Biochemist: The target is a bacterial acyl-CoA thioesterase.

Target sequence: MEAKAVSASRAEFTHLVLPPDTNALGTIFGGRIMEWVDIAAAIVSQRHCRTTAVTASIDELHFIHPVRLGDIVILKVSVNYVHKSSMEIGVSVEAEDPRSGLRRQTSSAFLTFVALDEAGKPTPVPPLILETQEDQKRFEAGRIRMERRKQQRLKRQKKG

Starting minibinder: MTLEEYIEKVKFQFSDYDLSPKKESDDEVTIRLYRDGELQFELVADRDDDGEWDGRFYSPPFIR

Here is the predicted structure of the unmutated complex.
């Protein structure tokens, strides 16, 4: 299976926040952000694996600053880490004030996607080519996060 | 931030869902998020020594 560069699937997505996206106070619904994040990550994951890919989890979604009606939302998405059939996708969410042009990071997320074959079974994904130091840092951090998620899952099973 | 304050923050941010919180401890909570009676996400969150909450959303393994 031929390896693929992180840059080969990387993408940026832009949304304008409209009234249906917001609560009565003009703050975007969390579910709207999660939907945009999930779809963007699905696109990038499928570009990497070229199969169906399904969301296994939305990990570490952090809401740093409010997003309001009329903001321009920018999602920057790339594959951080791959292992077997799994892909960790990183998403950075920024909001741009359309009047001033000032940007601030409002959210970040890591998502785990699983590639599936035509029978719906997990299938191996291409290895990553790590072209830059940043790619290497994201890969190692992704490996560590995957191990932490495994340990957290084991903790929940013992309590359950 | 207290557990109760964190839960209210999550309820405000995700007011488009029905939330079902389950307190695990003063520093740990599991919140299930439903839409139309169907489980969409499970948020597992804990508080660190600095009082900061960190959470992780899980999707059910057979949706999408």
């Amino acid at each position: 299976m031929e390896a693929k560069a992180v840059s080969a699937s990387r993408a940026e997505f832009t949304h304008l926040v409209l009234p249906p996206d917001t609560n009565a106070l003009g703050t975007i619904f969390g579910g709207r952000i999660m939907e945009w994040v999930d779809i963007a990550a699905a696109i990038v994951s499928q570009r990497h694996c070229r199969t169906t890919a399904v969301t296994a989890s939305i990990d570490e979604l952090h809401f740093i600053h409010p997003v309001r009606l009329g903001d321009i939302v920018i999602l920057k998405v790339s594959v951080n880490y791959v292992h077997k059939s799994s892909m960790e996708i990183g998403v950075s969410v920024e909001a741009e004030d359309p009047r001033s042009g000032l940007r601030r990071q409002t959210s970040s997320a890591f998502l785990t996607f699983v590639a599936l074959d035509e029978a719906g079974k997990p299938t191996p994904v291409p290895p990553l080519i790590l072209e830059t130091q940043e790619d290497q840092k994201r890969f190692e951090a992704g490996r560590i996060r995957m191990e932490r998620r495994k340990q957290q899952r084991l903790k929940r099973q013992k309590k359950g | 931030m207290t557990l109760e304050e964190y839960i209210e923050k999550v309820k405000f941010q995700f007011s488009d869902y029905d939330l079902s919180p389950k307190k695990e401890s003063d520093d740990e909570v599991t919140i299930r998020l439903y839409r139309d009676g169907e489980l969409q996400f499970e948020l597992v969150a804990d508080r660190d020594d600095d009082g900061e909450w960190d959470g992780r959303f899980y999707s059910p393994p057979f949706i999408r």

Every structure and binding outcome here is predicted rather than measured.

What does S59A do to the binder?

Structural biologist: Ser59, in a loop, only grazes target Thr55, Ala56 and Ser57. Predicted affinity is essentially unchanged, so serine stays. Alanine still brushes target Thr55 and Ala56, suggesting the hydroxyl contributes little in this pose.

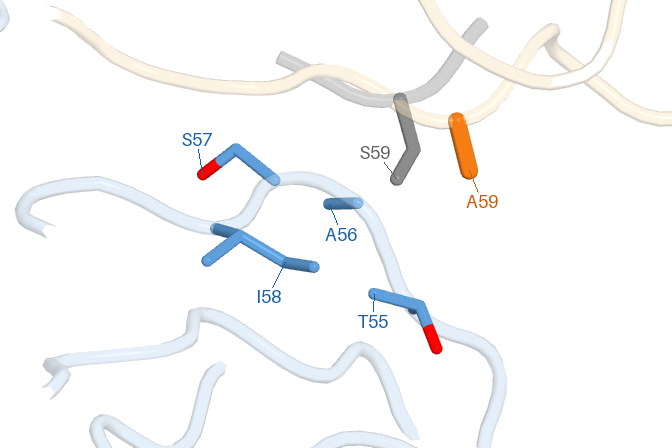
S59A beside target Thr55, Ala56 and Ser57, with the old side chain gray, the new one orange and target residues blue. These views use one predicted model apiece and draw its polar contacts as dashes; the text follows the consensus of the predictions, so the two can differ.

Biochemist: What about Q13K with R56E?

Structural biologist: Helical Gln13 hydrogen-bonds to the backbone of target Ile28 and Gly30 and rests against Phe63. Arg56, on the fourth strand, contacts target Asp59, Arg149 and Gln152. This mutant is predicted to bind better and becomes the working design.

The pose shifts: Lys13 bonds to the backbone of target Leu61, and binder Tyr6 reaches target Glu60. Glu56 hydrogen-bonds to target Ser57 and forms a salt bridge with Arg149. Turning repulsion into attraction plausibly helps, although target Asp59 is close and neither mutation is tested alone.

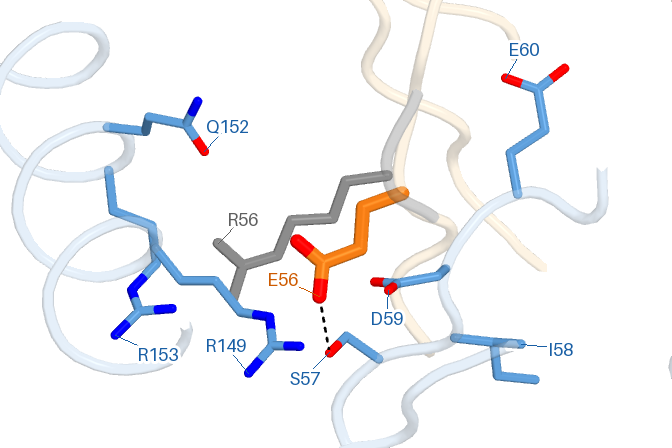
R56E among target Ser57, Asp59, Arg149 and Gln152.

Biochemist: And E28R?

Structural biologist: Glu28, on the second strand, forms salt bridges with target Arg156 and Lys159. Predicted affinity increases, and the mutation is kept. Arg28 lies against target Arg156, so charge pairing doesn't explain it. The benefit may be indirect: binder Val44 and Tyr58 gain hydrogen bonds to that arginine, and binder Glu56 pairs with target Arg153.

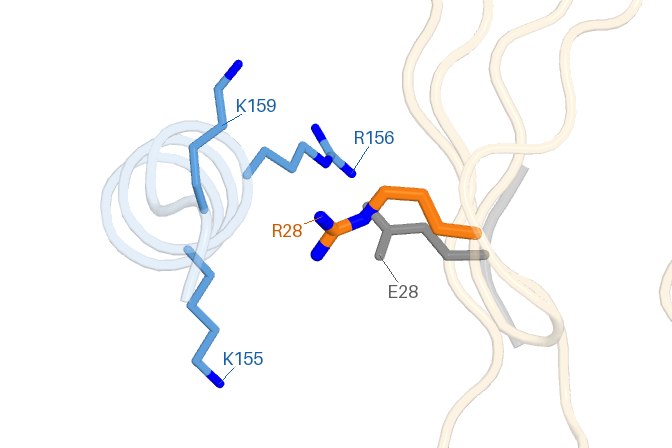
E28R near target Lys155, Arg156 and Lys159.

Biochemist: How do D46E and F62Y fare together?

Structural biologist: Asp46, on the third strand, pairs with target Arg156, while loop residue Phe62 covers target Val54, Thr55, Ala56 and Val114. The mutant underperforms in silico and is dropped. Glu46 loses the salt bridge and merely skims target Lys155, Tyr62 leaves target Thr55, and other contacts with target Arg156 disappear. Either the longer acid or the added hydroxyl could be responsible.

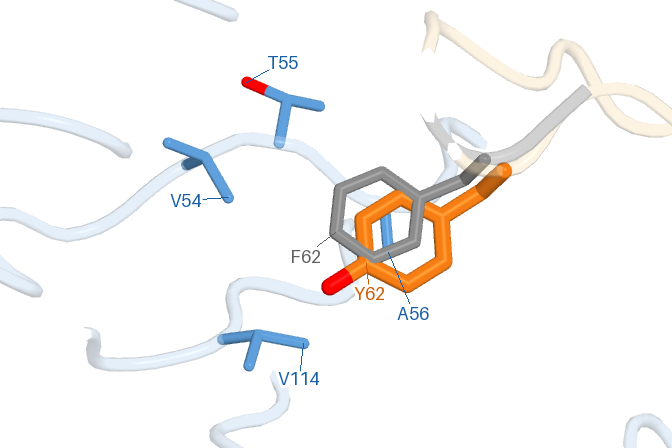
F62Y with target Val54, Thr55, Ala56 and Val114.

Biochemist: What happens with F57D?

Structural biologist: Phe57, on the fourth strand, sits against target Met34, Ile58 and Glu60, pairing its backbone with that of Ile58. The predicted loss is large, so phenylalanine stays. No reliable pose emerges, probably because a small charged group cannot replace an aromatic ring on this largely hydrophobic patch.

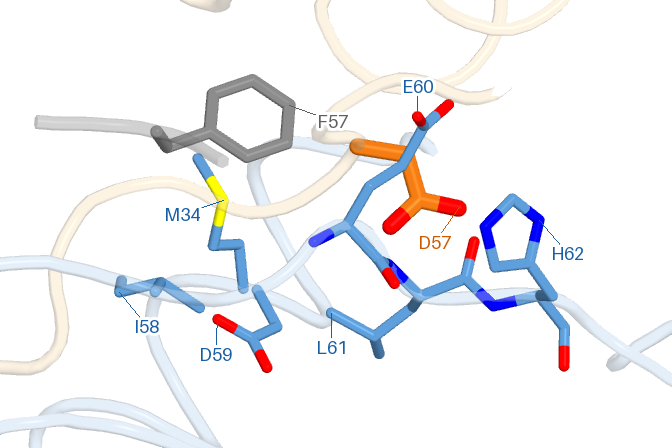
F57D overlaid on the earlier pose, near target Met34, Ile58 and Glu60.

Biochemist: And F14L with P61R?

Structural biologist: Both are loop positions. Phe14 touches target Gly30, Gly31 and Met34, while Pro61 has no lasting partner. The pair is expected to help and joins the working design. Leu14 touches only target Gly30, Arg61 hydrogen-bonds to the backbone of target Gly120, and binder Asp16 gains bonds to the backbone of target Gly31 and Arg32. These polar contacts may outweigh the reduced packing.

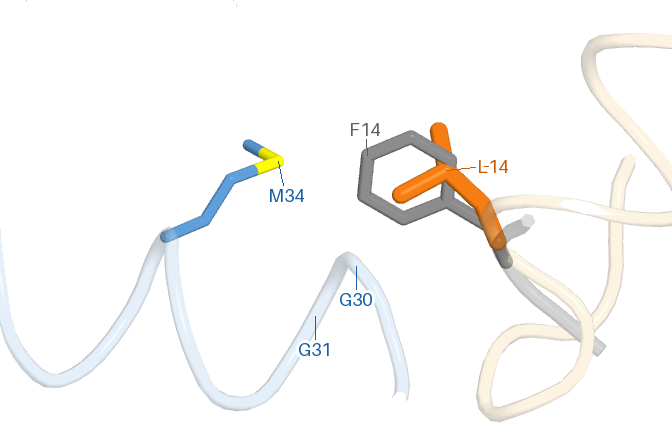
F14L beside target Gly30, Gly31 and Met34.

Biochemist: What does E8A do?

Structural biologist: Glu8, in the helix, makes no persistent target contact. Predicted binding stays about level, and the mutation is not adopted. Alanine makes none either, which likely explains the indifference, though binder Arg64 now approaches the like-charged target Arg153.

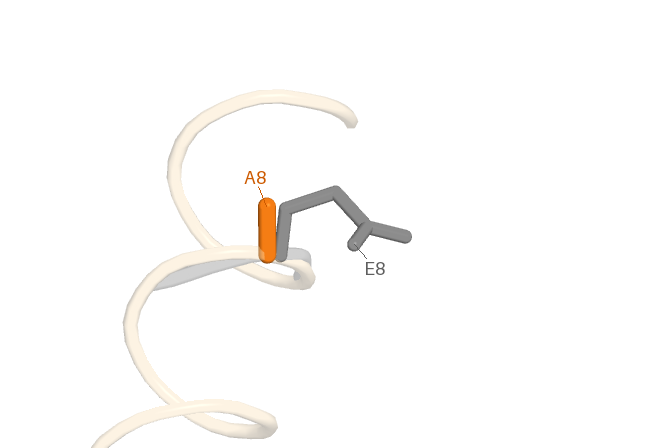
E8A, with no target residue close enough to draw.

Biochemist: How about D16E and S59T?

Structural biologist: Loop residue Asp16 touches target Phe29 and bonds to the backbone of Gly31 and Arg32. Ser59 by now bonds to the backbone of target Thr55 and Ala56. The prediction is a near tie, so the working design stands. Both conservative replacements preserve those bonds and add some packing, perhaps offset by lost contacts with target Gln152 and Arg153.

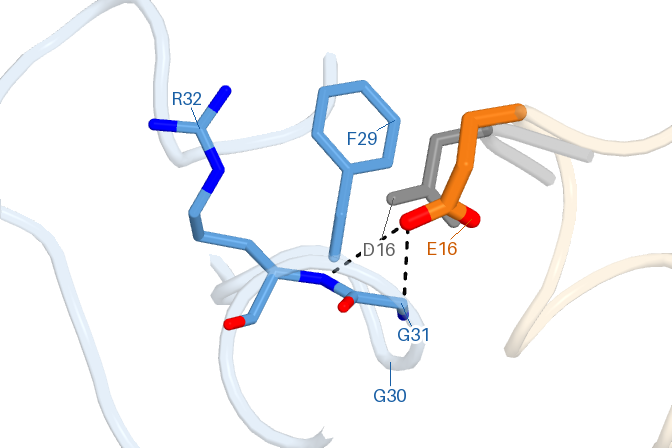
D16E alongside target Phe29, Gly31 and Arg32.

Biochemist: What comes of Y17K with F41Y?

Structural biologist: Tyr17, in a loop, leans on target Gly31, and Phe41, on the third strand, meets target Met34 and Ile58. Predicted affinity decreases sharply, and neither is kept. Lys17 hardly reaches target Gly31, Tyr41 loses target Ile58, and binder Asp16 loses its bonds to the target backbone. Added polarity may spoil the packing, despite a new salt bridge from binder Arg35 to target Glu35.

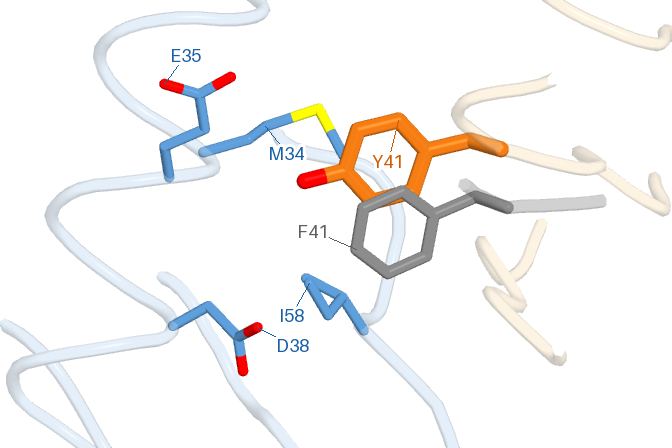
F41Y near target Met34, Glu35, Asp38 and Ile58.

Biochemist: And T30S with Y58F?

Structural biologist: Thr30, on the second strand, has no consistent target contact. Tyr58, on the fourth, touches target Ser57 and Arg153 and hydrogen-bonds to Arg156. This is a predicted gain, and both carry forward. Ser30 remains uninvolved and Phe58 retains only target Ser57, so the contacts don't explain the improvement.

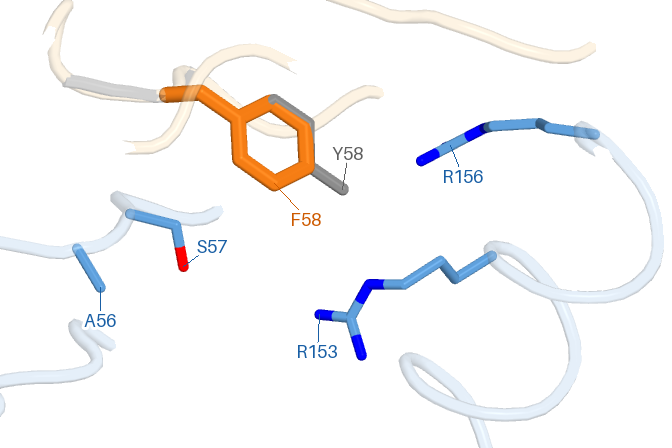
Y58F with target Ser57, Arg153 and Arg156.

Biochemist: What about Y6R and V44R?

Structural biologist: Helical Tyr6 rests against and hydrogen-bonds to target Glu60, while Val44, on the third strand, touches target Arg156. The mutant is predicted to bind far worse and is discarded. It cannot be placed with confidence. Arg44 might repel target Arg156, or losing the tyrosine ring might matter more.

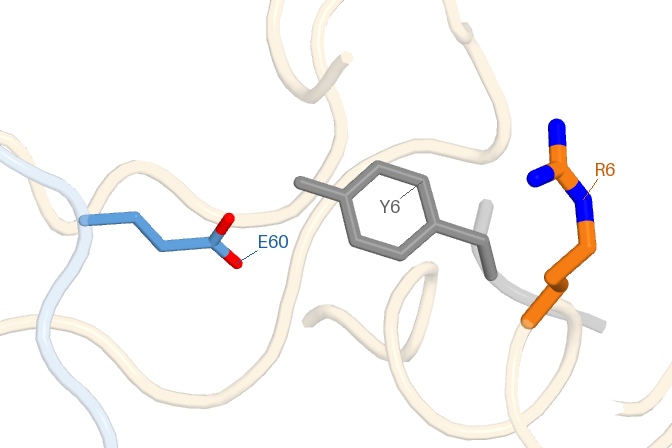
Y6R overlaid on the earlier pose, beside target Glu60.

Biochemist: How does E56G fare?

Structural biologist: Glu56 hydrogen-bonds to target Ser57 and lies against Arg149, near Asp59. Glycine is expected to hurt badly, so glutamate stays. Gly56 only brushes target Ile58, Asp59 and Glu60, and binder Ser59 loses its bond to target Thr55. Glycine probably both removes useful contacts and loosens the strand, so avoiding positive charge here seems insufficient.

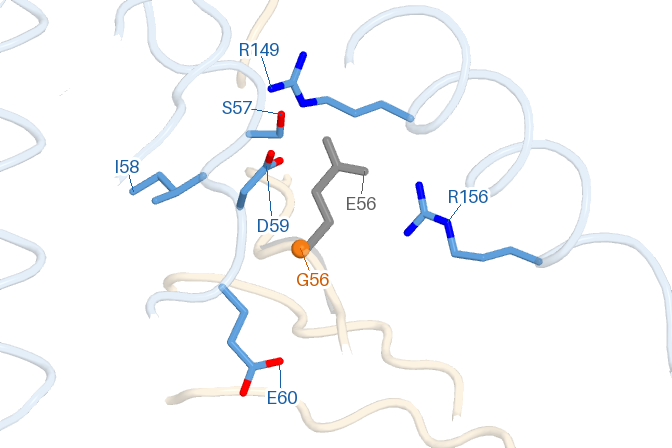
E56G among target Ser57, Asp59 and Arg149.

Biochemist: And R61Y?

Structural biologist: Arg61 bonds to the backbone of target Gly120. Predicted affinity decreases, and arginine is retained. Tyrosine finds no stable contact, suggesting that a long, flexible hydrogen-bond donor suits this target loop better than a rigid ring.

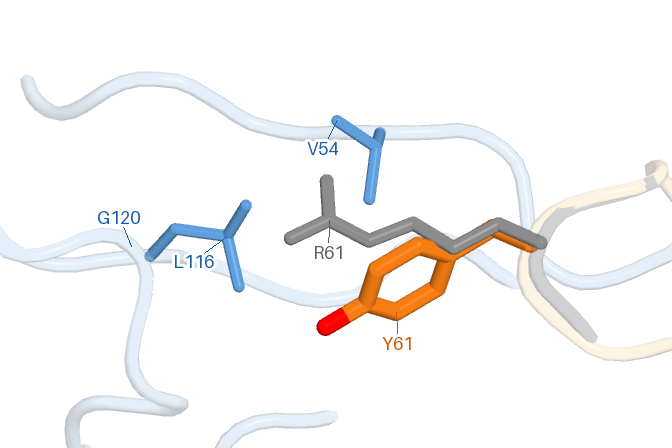
R61Y near target Val54, Leu116 and Gly120.

Biochemist: What do K13S and S59L do?

Structural biologist: Lys13 now forms a salt bridge with target Glu60, bonds to the backbone of Gly30 and Leu61, and touches Phe63. Ser59 bonds to target Thr55 and Ala56. The result is a predicted loss, so both stay as they were. Of those bonds, only the backbone-to-backbone ones with target Gly30 and Ala56 survive, though Leu59 rests on target Thr55. Lost side-chain bonding at either position could account for it.

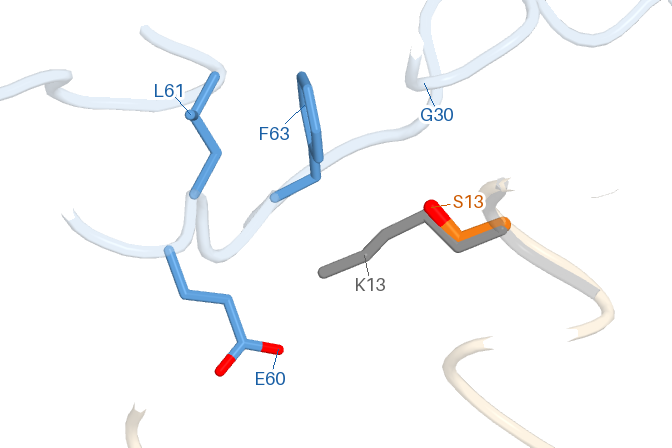
K13S with target Gly30, Glu60, Leu61 and Phe63.

Biochemist: How about R28G with V44L?

Structural biologist: Arg28 and Val44 both press against target Arg156. The mutant severely underperforms in silico and is set aside. There is no dependable pose to inspect, but glycine may weaken the binder's sheet, or leucine may crowd the target arginine.

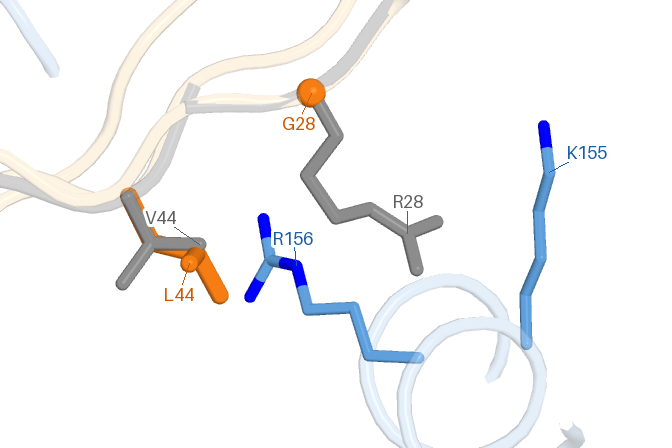
R28G and V44L overlaid on the earlier pose, near target Lys155 and Arg156.

Biochemist: And D16R with F41L?

Structural biologist: Asp16 touches target Phe29 and bonds to the backbone of Gly31, while Phe41 meets target Met34 and Ile58. Predicted binding is much worse, so neither is adopted. Arg16 keeps only target Phe29, Leu41 scarcely reaches target Met34, and binder Tyr17 and Ser59 also lose contacts. Arginine's side chain cannot accept aspartate's hydrogen bond, and leucine may underfill the hydrophobic patch; either could contribute.

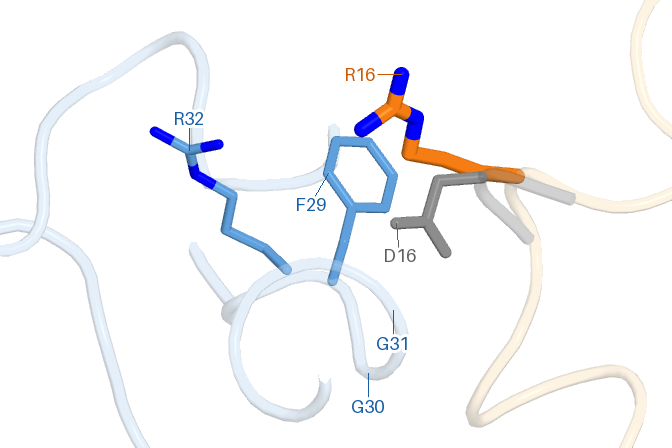
D16R alongside target Phe29, Gly31 and Arg32.

Biochemist: What happens with K13P?

Structural biologist: Lys13 links the binder's helix to target Gly30, Glu60, Leu61 and Phe63. Proline brings a large predicted loss, and lysine stays. Only the contact with target Phe63 remains. Proline lacks both the charge and a backbone NH, and probably distorts the helix as well.

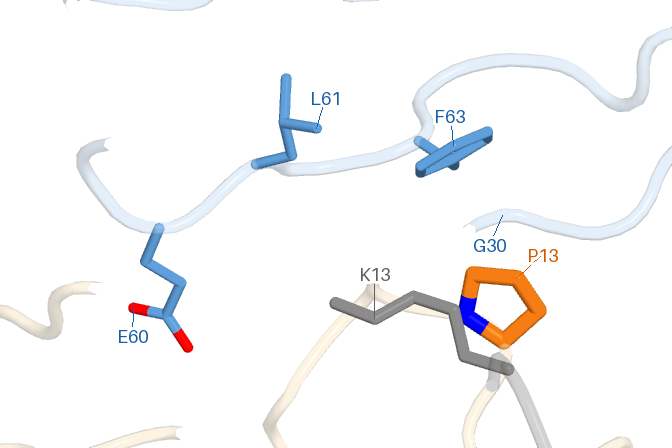
K13P among target Gly30, Glu60, Leu61 and Phe63.

Biochemist: What about Y6L with F62Y?

Structural biologist: Tyr6 engages target Glu60, and Phe62 covers target Val54, Thr55, Ala56 and Val114. Predicted affinity decreases steeply, leaving the working design unchanged. No trustworthy pose results. Leucine cannot make tyrosine's side-chain hydrogen bond, and a hydroxyl at binder position 62 may suit its nonpolar surroundings poorly, but the effects cannot be separated.

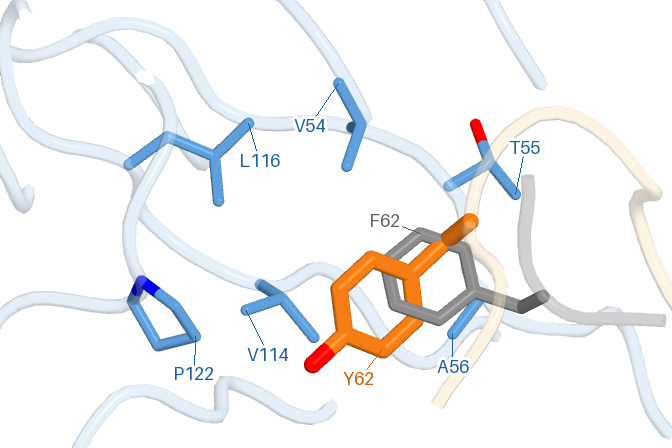
F62Y near target Val54, Ala56, Val114 and Leu116.

Biochemist: Which design is best overall?

Structural biologist: The one carrying Q13K, F14L, E28R, T30S, R56E, Y58F and P61R. It is predicted to bind far better than the start, with a confidently modelled interface.

Its sequence: MTLEEYIEKVKFKLSDYDLSPKKESDDRVSIRLYRDGELQFELVADRDDDGEWDGEFFSPRFIR

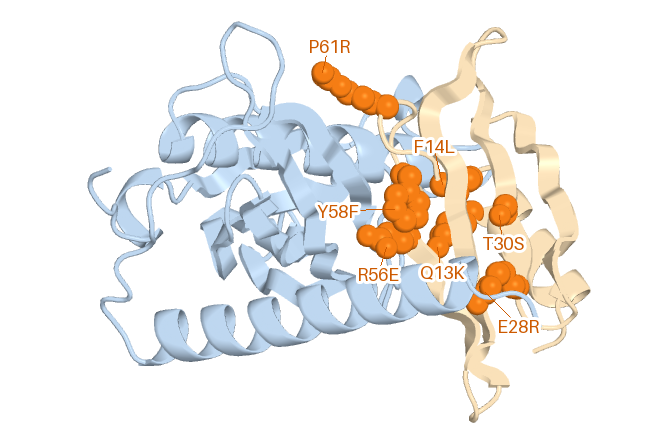
The whole final complex, with the target pale blue, the binder pale orange and side chains that differ from the start as orange spheres.

Biochemist: So what does this target want from a binder?

Structural biologist: The predictions favor a binder strand and adjoining loop whose backbone pairs with target Ala56, Ile58 and Glu60. Around that, they favor nonpolar rings: binder Phe41 and Phe57 on target Met34 and Ile58, and binder Phe62 on target Val54 and Val114.

The preferred polar contacts come from binder Tyr6 and Lys13 at target Glu60, an acid at binder position 16 against the backbone of target Gly31, binder Glu56 by target Ser57 and Arg149, and binder Arg61 reaching target Gly120. Binder Arg28, Val44 and Asp46 gather around target Arg156.

The clearest things to avoid in the binder, each predicted to hurt alone, are aspartate at 57, glycine at 56, proline at 13 and tyrosine at 61. Adding hydroxyls to Phe41 or Phe62, or replacing Tyr6 or Val44, also looks unfavorable, though that evidence comes only from paired mutations.